# Reshaping an Antibody Surface Against a PaaX-like, Cas2-like Domain Protein

Our target is the transcriptional repressor PaaX-like central Cas2-like domain-containing protein from Parcubacteria group.

Target sequence: MMAQVIVSLSEKGKLRVLNICLRRLNDRKEHWDKKWRMVAFDIPNIHRKGRDAVRYRLRSGGFYKLQESMFIHPYNCEREIRDLAALFKLEKYVSFALLDFIDGQDGLIKLFKLN

Starting antibody, heavy and light variable domains: VH: QVQLQESGPGLVKPSETLSLTCTVSGGSVSNPLYQWGWIRQPPGKGLEWIGSIINRINTSYNPSLKSRVTISVDTSKNQFSLKMNSMTAADTAVYYCARGPYYYDDDFDDDDDYLFSYWGQGTLVTVSS VL: QSALTQPPSVSGAPGQRVAISCTGSSADLGEDNYVHWYQQLPRTAPKLLIYGNSKRPSGVPDRFSGSQSGTSASLVITGLQPEDEADYFCQSYNSSTDSSVFGTGTKVTVL

Predicted starting complex, target first:
């Protein structure tokens, strides 16, 4: 189990901890519950820096880009995503979904090496 | 120290597919902090980014080349590869593989996260008509 | 398809200052884009020279400096040396197309 040690950190320190947590999602080896975690967002250009930072962290955390504003992951990650969005004050532009099915999932199962 | 080396054919016939491989040593193609990219340079001309792959699964491609380019990773060999279909004389260039963030963010604490800070030596690919 | 625009060439005598501009659309090079610069000596691979608009990697002399304002970035070389004769490229990221964009390149000639 991951230990969380966050009491009072700078924004840069909180981001560093989140980056470590997101990178560890890439290395997870657990039983897949056959559900997909999808992040959808529509962040305006005025918040472009935060949008790019979020997209970068999702890709580094092993999220697959379905479209420019939609990313998917097979494992539990909701807390990490909500914390990342909140750190950039973008939570109102971000939606999280848990999906039982998505078109093309056989390709995703192969890509993520599930089962 | 990370080192990158391109390998593949130096000559490709028109309409055929180019296949290049970049072998990585001193680091891992699976490192999620980096993009692994292909950049080309026609003789006497500038640099053109072809595409990158991040964390083995996320690709991004130059929009003008996207329809004929595929970048992939082989983690068992610590390599990443470029396939480019339908080659023409205009595709004659030196092809480089490179590592770096595809996006710089000054919130990173690690000074090692430069954009394309490690490059291979380049390999000339000639498309003969 | 679009590239960042750079002058094709600039020149200066040893010891002088040269500046290389890099311009683009607001999507390619705007207020929130970071610009990186590469030096390419003849018949060699490019080498990262400046990153994050103005930061120098270890080993790059402080006579190289970068800046960014509006839709324009600049690389400045002071105290120009013969070994600075090379091609220089800027680079940015376009988040609308999820793509890296290189500049057209500038040849620096030392007179």
């Amino acid at each position: 189990m991951m230990a969380q040690v966050i009491v009072s950190l700078s924004e840069k320190g909180k981001l560093r901890v989140l980056n470590i947590c997101l990178r560890r999602l890439n290395d997870r080896k657990e039983h897949w519950d056959k559900k997909w975690r999808m992040v959808a967002f529509d962040i305006p250009n005025i918040h472009r820096k935060g949008r790019d930072a979020v997209r970068y962290r999702l890709r580094s955390g092993g999220f697959y880009k379905l479209q420019e504003s939609m990313f998917i992951h097979p494992y539990n990650c909701e807390r990490e995503i909500r914390d990342l969005a909140a750190l950039f004050k973008l939570e109102k532009y971000v939606s999280f979904a848990l999906l039982d099915f998505i078109d093309g999932q056989d390709g995703l199962i192969k890509l993520f090496k599930l089962n | 120290q990370v080192q990158l080396q391109e390998s593949g054919p130096g000559l490709v016939k028109p309409s055929e597919t180019l296949s290049l491989t970049c072998t990585v040593s001193g680091g891992s193609v699976s490192n999620p902090l980096y993009q692994w990219g292909w950049i080309r340079q026609p003789p006497g001309k500038g640099l053109e980014w072809i595409g990158s792959i991040i964390n083995r699964i996320n690709t991004s491609y130059n929009p003008s080349l996207k329809s004929r380019v595929t970048i992939s990773v082989d983690t068992s060999k610590n390599q990443f590869s470029l396939k480019m279909n339908s080659m023409t004389a205009a595709d004659t260039a030196v092809y480089y593989c490179a590592r770096g963030p595809y996006y710089y963010d000054d919130d990173f604490d690690d000074d090692d996260d430069y954009l394309f800070s490690y490059w291979g030596q380049g390999t000339l690919v000639t498309v003969s008509s | 398809q679009s590239a960042l625009t750079q002058p094709p060439s600039v020149s200066g005598a040893p010891g002088q200052r040269v500046a290389i501009s890099c311009t683009g659309s607001s999507a390619d090079l705007g207020e929130d884009n970071y610009v990186h610069w590469y030096q390419q000596l003849p018949r060699t691979a490019p080498k990262l020279l400046i990153y994050g608009n103005s930061k120098r990697p270890s080993g790059v002399p402080d006579r190289f400096s970068g800046s960014q304002s509006g839709t324009s970035a600049s690389l400045v070389i002071t105290g120009l040396q013969p070994e600075d004769e090379a091609d220089y490229f800027c680079q940015s990221y376009n988040s609308s197309t999820d793509s890296s964009v290189f500049g057209t390149g500038t040849k620096v000639t030392v007179l």

Nothing here was tested at the bench: the structures and the effects on binding are all model predictions. Residues are numbered sequentially along each chain.

## Heavy F108Y

We began in the third heavy-chain loop, CDR-H3. Introducing heavy F108Y was predicted to leave binding essentially intact, so the working design stayed as it was. Heavy F108 had made only marginal contact with target K12 and R57. The tyrosine packed against target F88 instead, while the light A27 backbone lost its hydrogen bond to target R48. Perhaps the two shifts offset each other.

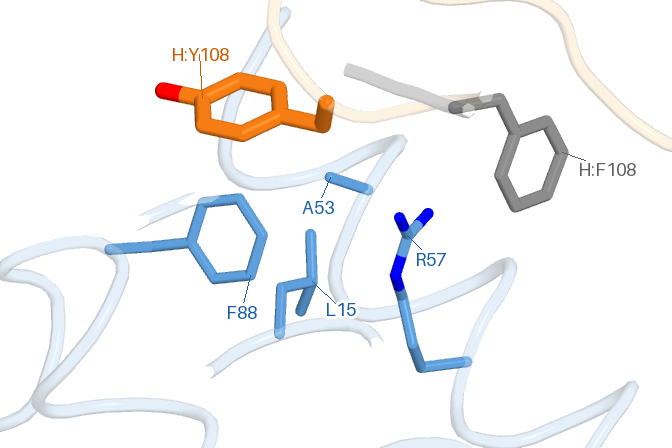
Heavy F108Y, with the old side chain in gray, the new one in orange and target residues, including R57 and F88, in blue. Dashes in these pictures mark polar contacts in a single prediction; the discussion ignores those that don't recur across predictions.

## Heavy N58F with light N33S

Next came a pair, one substitution in CDR-H2 and one in CDR-L1. Modeling suggested that, upon heavy N58F and light N33S, the binder lost a great deal of affinity for the target; the pair was dropped. Heavy N58 had packed on target R59 and hydrogen-bonded to the backbone of F63 and K65. Light N33 had hydrogen-bonded to target R48. Neither replacement was placed reliably. Phenylalanine's side chain cannot hydrogen-bond as asparagine's does, which may have mattered, but the round cannot divide the blame.

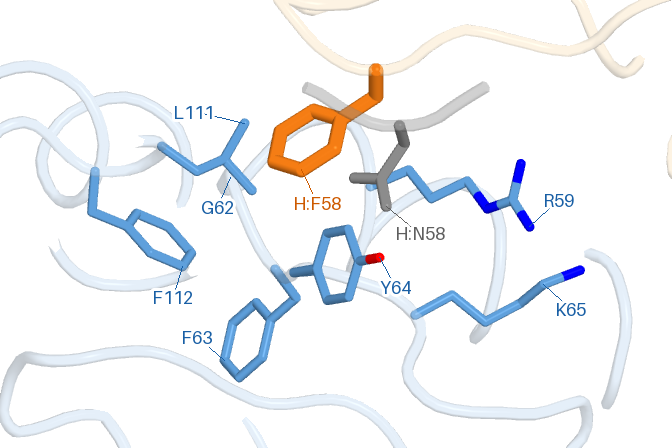
Heavy N58F, shown with target residues including R59, F63, Y64 and K65.

## Heavy N55S

Also in CDR-H2, we took heavy N55S alone. The predicted outcome was a loss of affinity, and the working design was kept. Heavy N55 had hydrogen-bonded to target N26 and to the backbone of target S60. The model could not settle on a placement for the serine. Serine is polar too, but shorter, so it probably struggled to serve both partners.

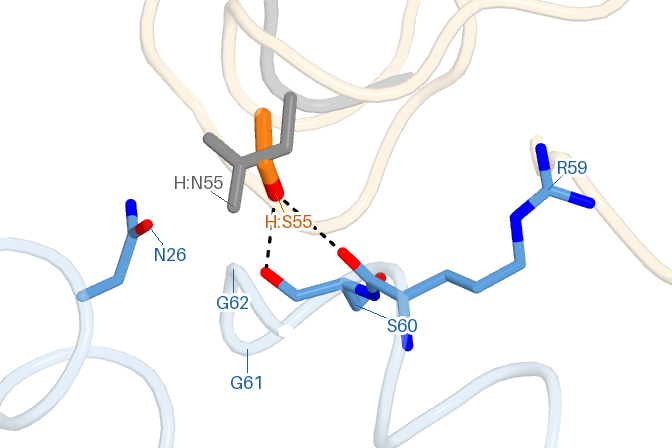
Heavy N55S, shown with target residues including N26, S60 and G61.

## Heavy F108V with light S95H

The binder was then changed by heavy F108V in CDR-H3 and light S95H in CDR-L3. What followed for predicted binding was no real net effect, and neither change was carried forward. Valine at 108 found no steady partner. Light S95 had hydrogen-bonded to target R48 and D52; the histidine packed on D52 and Y56, hydrogen-bonded to Y56, and used its backbone to reach R55. The whole pose shifted, and contacts elsewhere were both won and lost, so the even result may be a balance of the two.

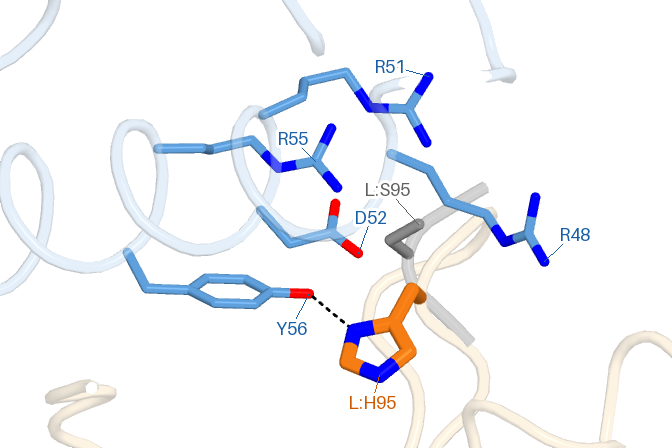
Light S95H, shown with target residues including R48, D52, R55 and Y56.

## Heavy S30D with light D98Y

Heavy S30D in CDR-H1 and light D98Y in CDR-L3, when compared with the working design, were predicted to produce far looser binding. The working design stood. Heavy S30 had touched nothing steadily. Light D98 had formed salt bridges with target R59 and K65, despite sitting near the like-charged E68. Neither new side chain was confidently placed. Tyrosine carries no negative charge to offer those two basic residues, a likely part of the loss, though the aspartate at 30 may have contributed.

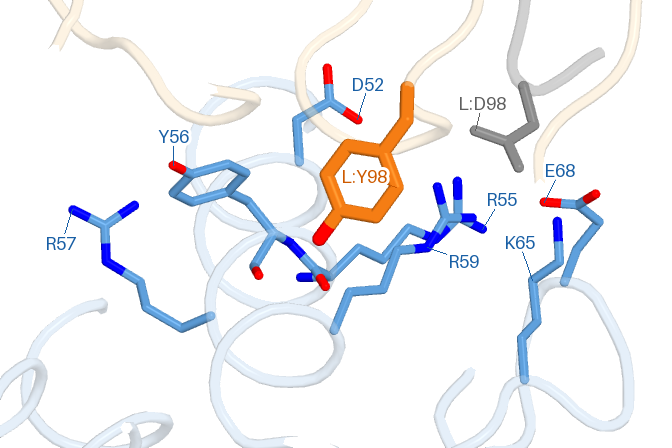
Light D98Y, shown with target residues including R59, K65 and E68.

## Heavy T59R

Were the binder to take on heavy T59R, in CDR-H2, the predicted result would be about the same binding. It was not adopted. The threonine had only brushed target K65, and the arginine only brushed target L111. Around it, light D32 gained a salt bridge with target R48, while heavy N55 lost its hydrogen bond to N26 and light Y34 lost one to K49. The added charge seems to have found no acidic partner of its own.

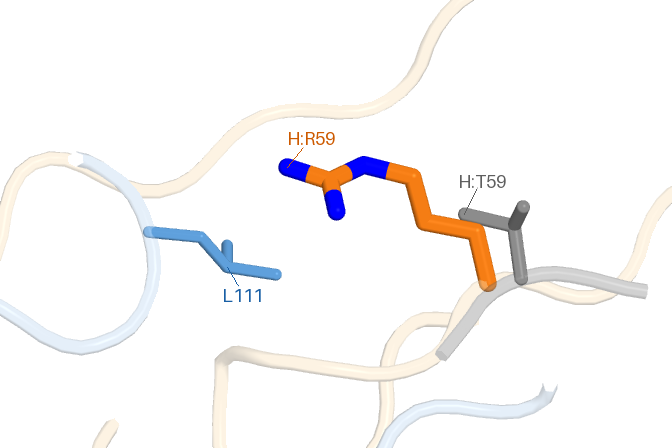
Heavy T59R, shown with target residue L111.

## Heavy N58W with heavy F108Y

Here we returned to two familiar positions. Introducing heavy N58W and heavy F108Y together was predicted to lower binding severely, and the working design stayed put. Neither aromatic residue was confidently placed. On this same design F108Y alone had been close to neutral, so suspicion falls on N58W. Tryptophan is much bulkier than asparagine and probably could not replace its hydrogen bonds to the backbone of target F63 and K65.

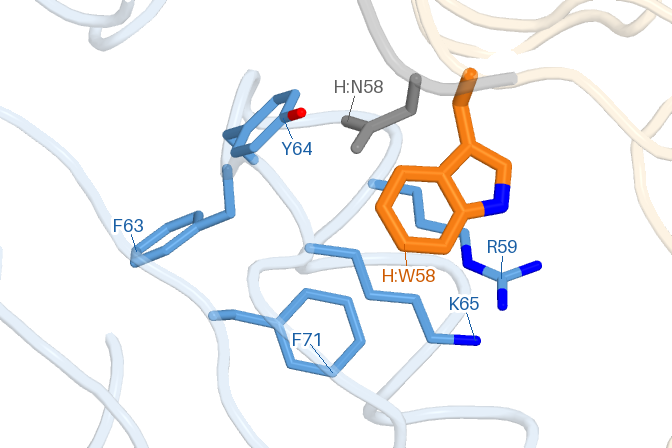
Heavy N58W, shown with target residues including R59, F63, Y64 and K65.

## Heavy L33R with light S95P

Modeling suggested that, upon heavy L33R in CDR-H1 and light S95P in CDR-L3, the binder gained affinity for the target. Both substitutions entered the working design. The contacts did not make this obvious. Heavy L33 had packed on target R23 and hydrogen-bonded through its backbone to Y56; the arginine made only slight contact with Y56. Light P95 kept packing on D52 but gave up serine's hydrogen bonds to R48 and D52. Elsewhere, light E31 gained a salt bridge with target R48, which may have helped. We cannot say which substitution mattered more.

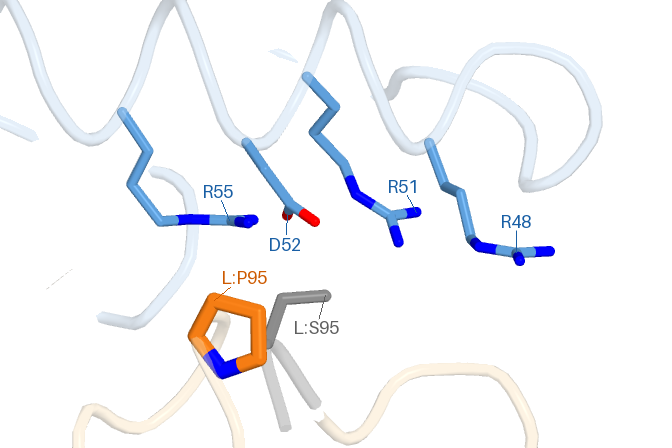
Light S95P, shown with target residues including R48, D52 and R55.

## Heavy Y102G with light D98G

For heavy Y102G in CDR-H3 and light D98G in CDR-L3, the predicted outcome was a loss of affinity, and both were set aside. Heavy Y102 had no steady contact in this pose, and its glycine only grazed target Y56. Light D98 had packed on R59 and bridged R59 and K65; the glycine merely grazed R59. Losing that negative charge is a plausible cause, but the two changes were not separated.

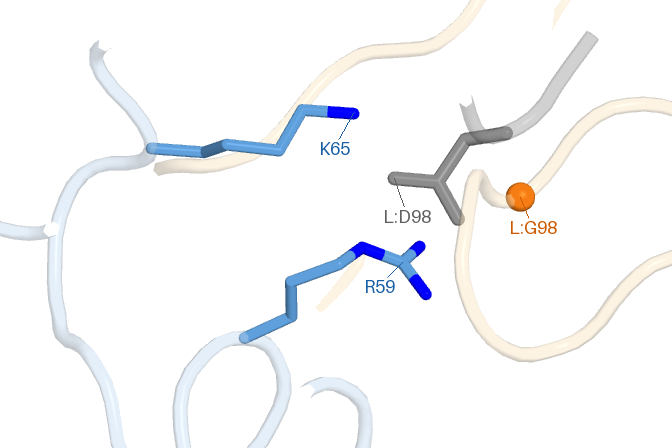
Light D98G, shown with target residues R59 and K65.

## Heavy P32S with heavy S60N

The binder was changed by heavy P32S in CDR-H1 and heavy S60N in CDR-H2. What followed was a predicted enhancement, and both were carried forward. Heavy P32 had packed on target S60 and hydrogen-bonded to it through its own backbone. Heavy S32 kept the packing and used its side chain to hydrogen-bond to the backbone of target S60. Heavy N60 gained a hydrogen bond to target K65, where the serine had held nothing steadily. Extra polar contacts may explain the gain, without telling us each change's share.

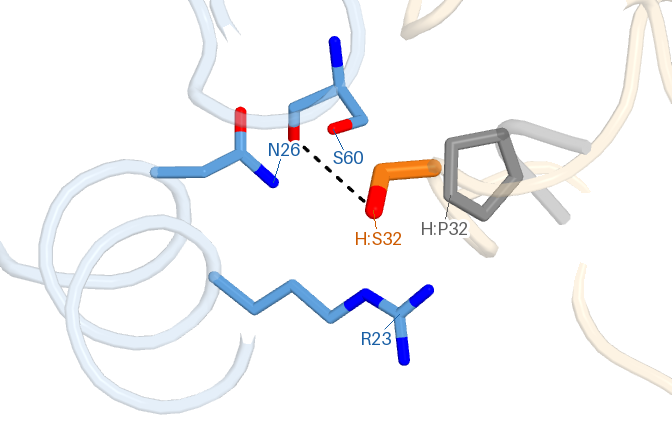
Heavy P32S, shown with target residues R23, N26 and S60.

## Heavy I57A

Heavy I57A in CDR-H2, when compared with the working design, was predicted to produce much looser binding, and was rejected. The isoleucine had packed on target Y64, L111 and F112. The alanine had no reliable placement. It is also hydrophobic, but probably too small to cover that greasy patch.

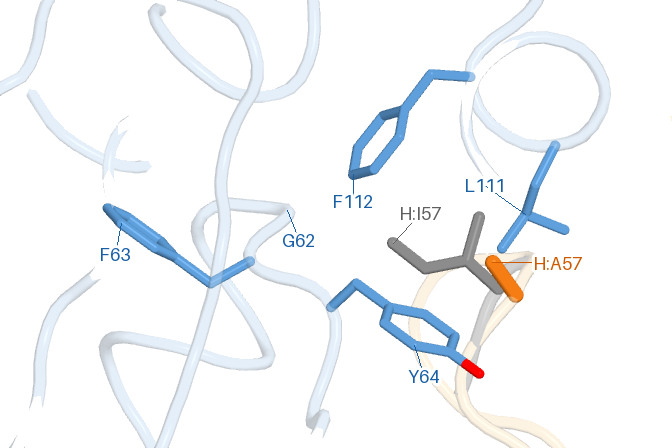
Heavy I57A, shown with target residues including Y64, L111 and F112.

## Heavy D110E

Were the binder to take on heavy D110E, in CDR-H3, the predicted result would be an improvement in binding. It joined the working design. Neither acid touched the target steadily, and neighboring heavy D109 even lost its salt bridge with target K12. The contacts do not explain this gain.

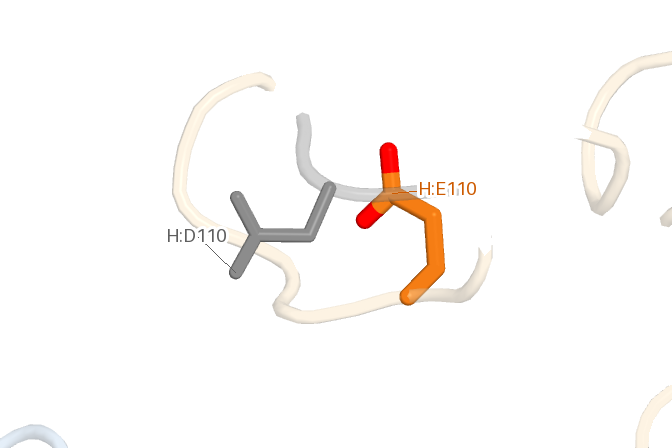
Heavy D110E, with no target residue close enough to be drawn.

## Heavy S32G with light T97S

Introducing heavy S32G in CDR-H1 and light T97S in CDR-L3 was predicted to lower binding sharply, so the working design held. Heavy G32 kept only a backbone hydrogen bond to target S60. Light T97 had packed on target E68 and hydrogen-bonded through its backbone to K65; the serine held neither contact. The pose also shifted. Glycine's missing side chain may have hurt, but the loss belongs to the pair.

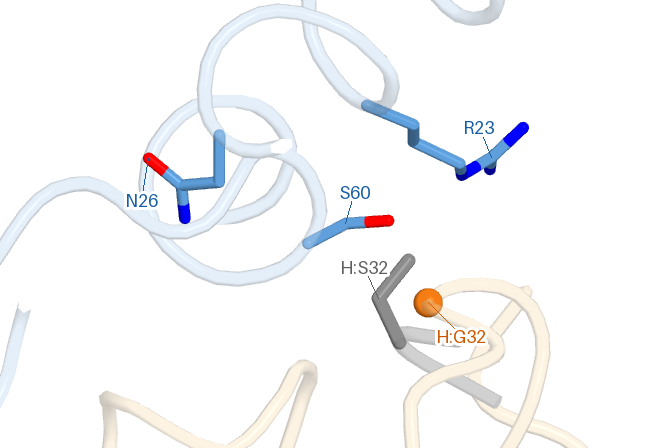
Heavy S32G, shown with target residues R23, N26 and S60.

## Heavy I57V

Modeling suggested that, upon heavy I57V, the binder lost much of its affinity for the target, so isoleucine stayed. The valine still packed on target G62, Y64 and L111, but no longer on F112. Valine is only slightly smaller, so this pocket may be sensitive to modest losses of hydrophobic bulk.

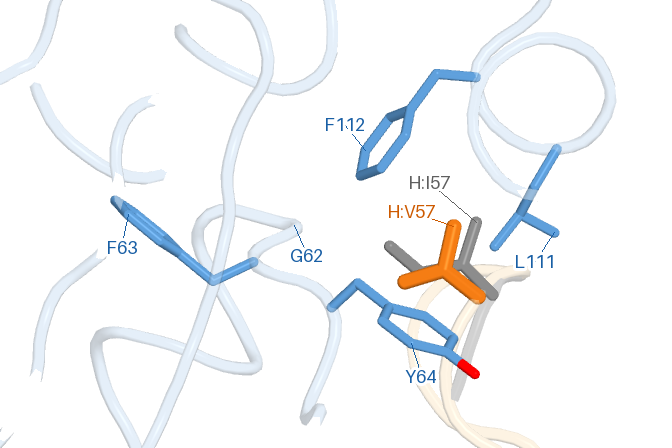
Heavy I57V, shown with target residues including Y64, L111 and F112.

## Light D32W

For light D32W, in CDR-L1, the predicted outcome was a large loss of affinity, and the aspartate was retained. Light D32 had both packed on target R48 and formed a salt bridge with it. Tryptophan kept the packing but had no charge for the bridge, which probably cost binding. Light D98 also lost its salt bridge with K65, while light S96 gained hydrogen bonds to R48 and D52.

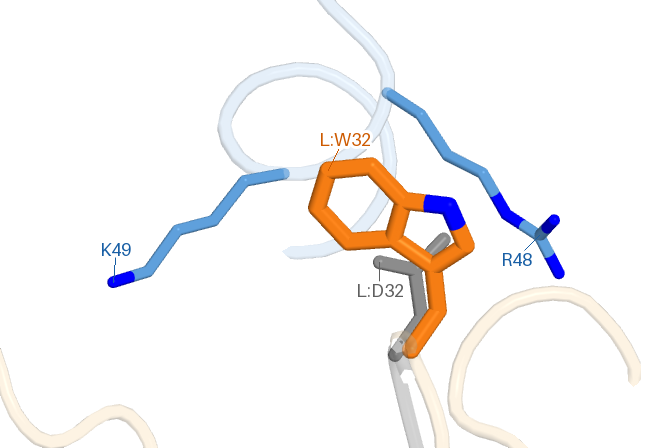
Light D32W, shown with target residues R48 and K49.

## The design we ended with

The overall best was the design carrying heavy P32S, L33R, S60N and D110E with light S95P. It was predicted to bind far better than the starting antibody.

Final antibody, heavy and light variable domains: VH: QVQLQESGPGLVKPSETLSLTCTVSGGSVSNSRYQWGWIRQPPGKGLEWIGSIINRINTNYNPSLKSRVTISVDTSKNQFSLKMNSMTAADTAVYYCARGPYYYDDDFDEDDDYLFSYWGQGTLVTVSS VL: QSALTQPPSVSGAPGQRVAISCTGSSADLGEDNYVHWYQQLPRTAPKLLIYGNSKRPSGVPDRFSGSQSGTSASLVITGLQPEDEADYFCQSYNPSTDSSVFGTGTKVTVL

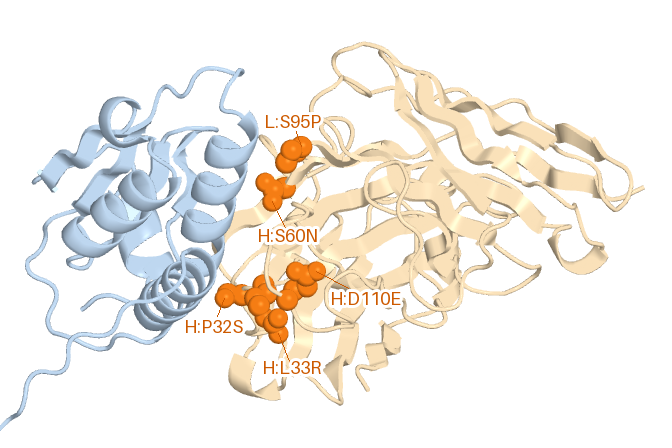
The whole final complex, target in pale blue and binder in pale orange, with side chains that differ from the start as orange spheres.

## What this target wants from a binder

The predictions favor a heavy chain that pairs one well-filled hydrophobic contact with precise polar ones. Heavy 57 wants isoleucine against target Y64, L111 and F112; both smaller replacements were predicted to be costly. Heavy 55 favors asparagine over serine. Heavy 58 also favors asparagine, and large aromatics are best avoided there. Serine at heavy 32 and asparagine at heavy 60 look useful, though they arrived together.

The light chain should meet the target's basic residues with acid: aspartate at 32 for R48 and, with less certainty because its changes came in pairs, aspartate at 98 for R59 and K65. Proline at light 95 and arginine at heavy 33 were favored only as a pair. Heavy 108 appears tolerant, and glutamate at heavy 110 is favored for reasons the contacts leave open.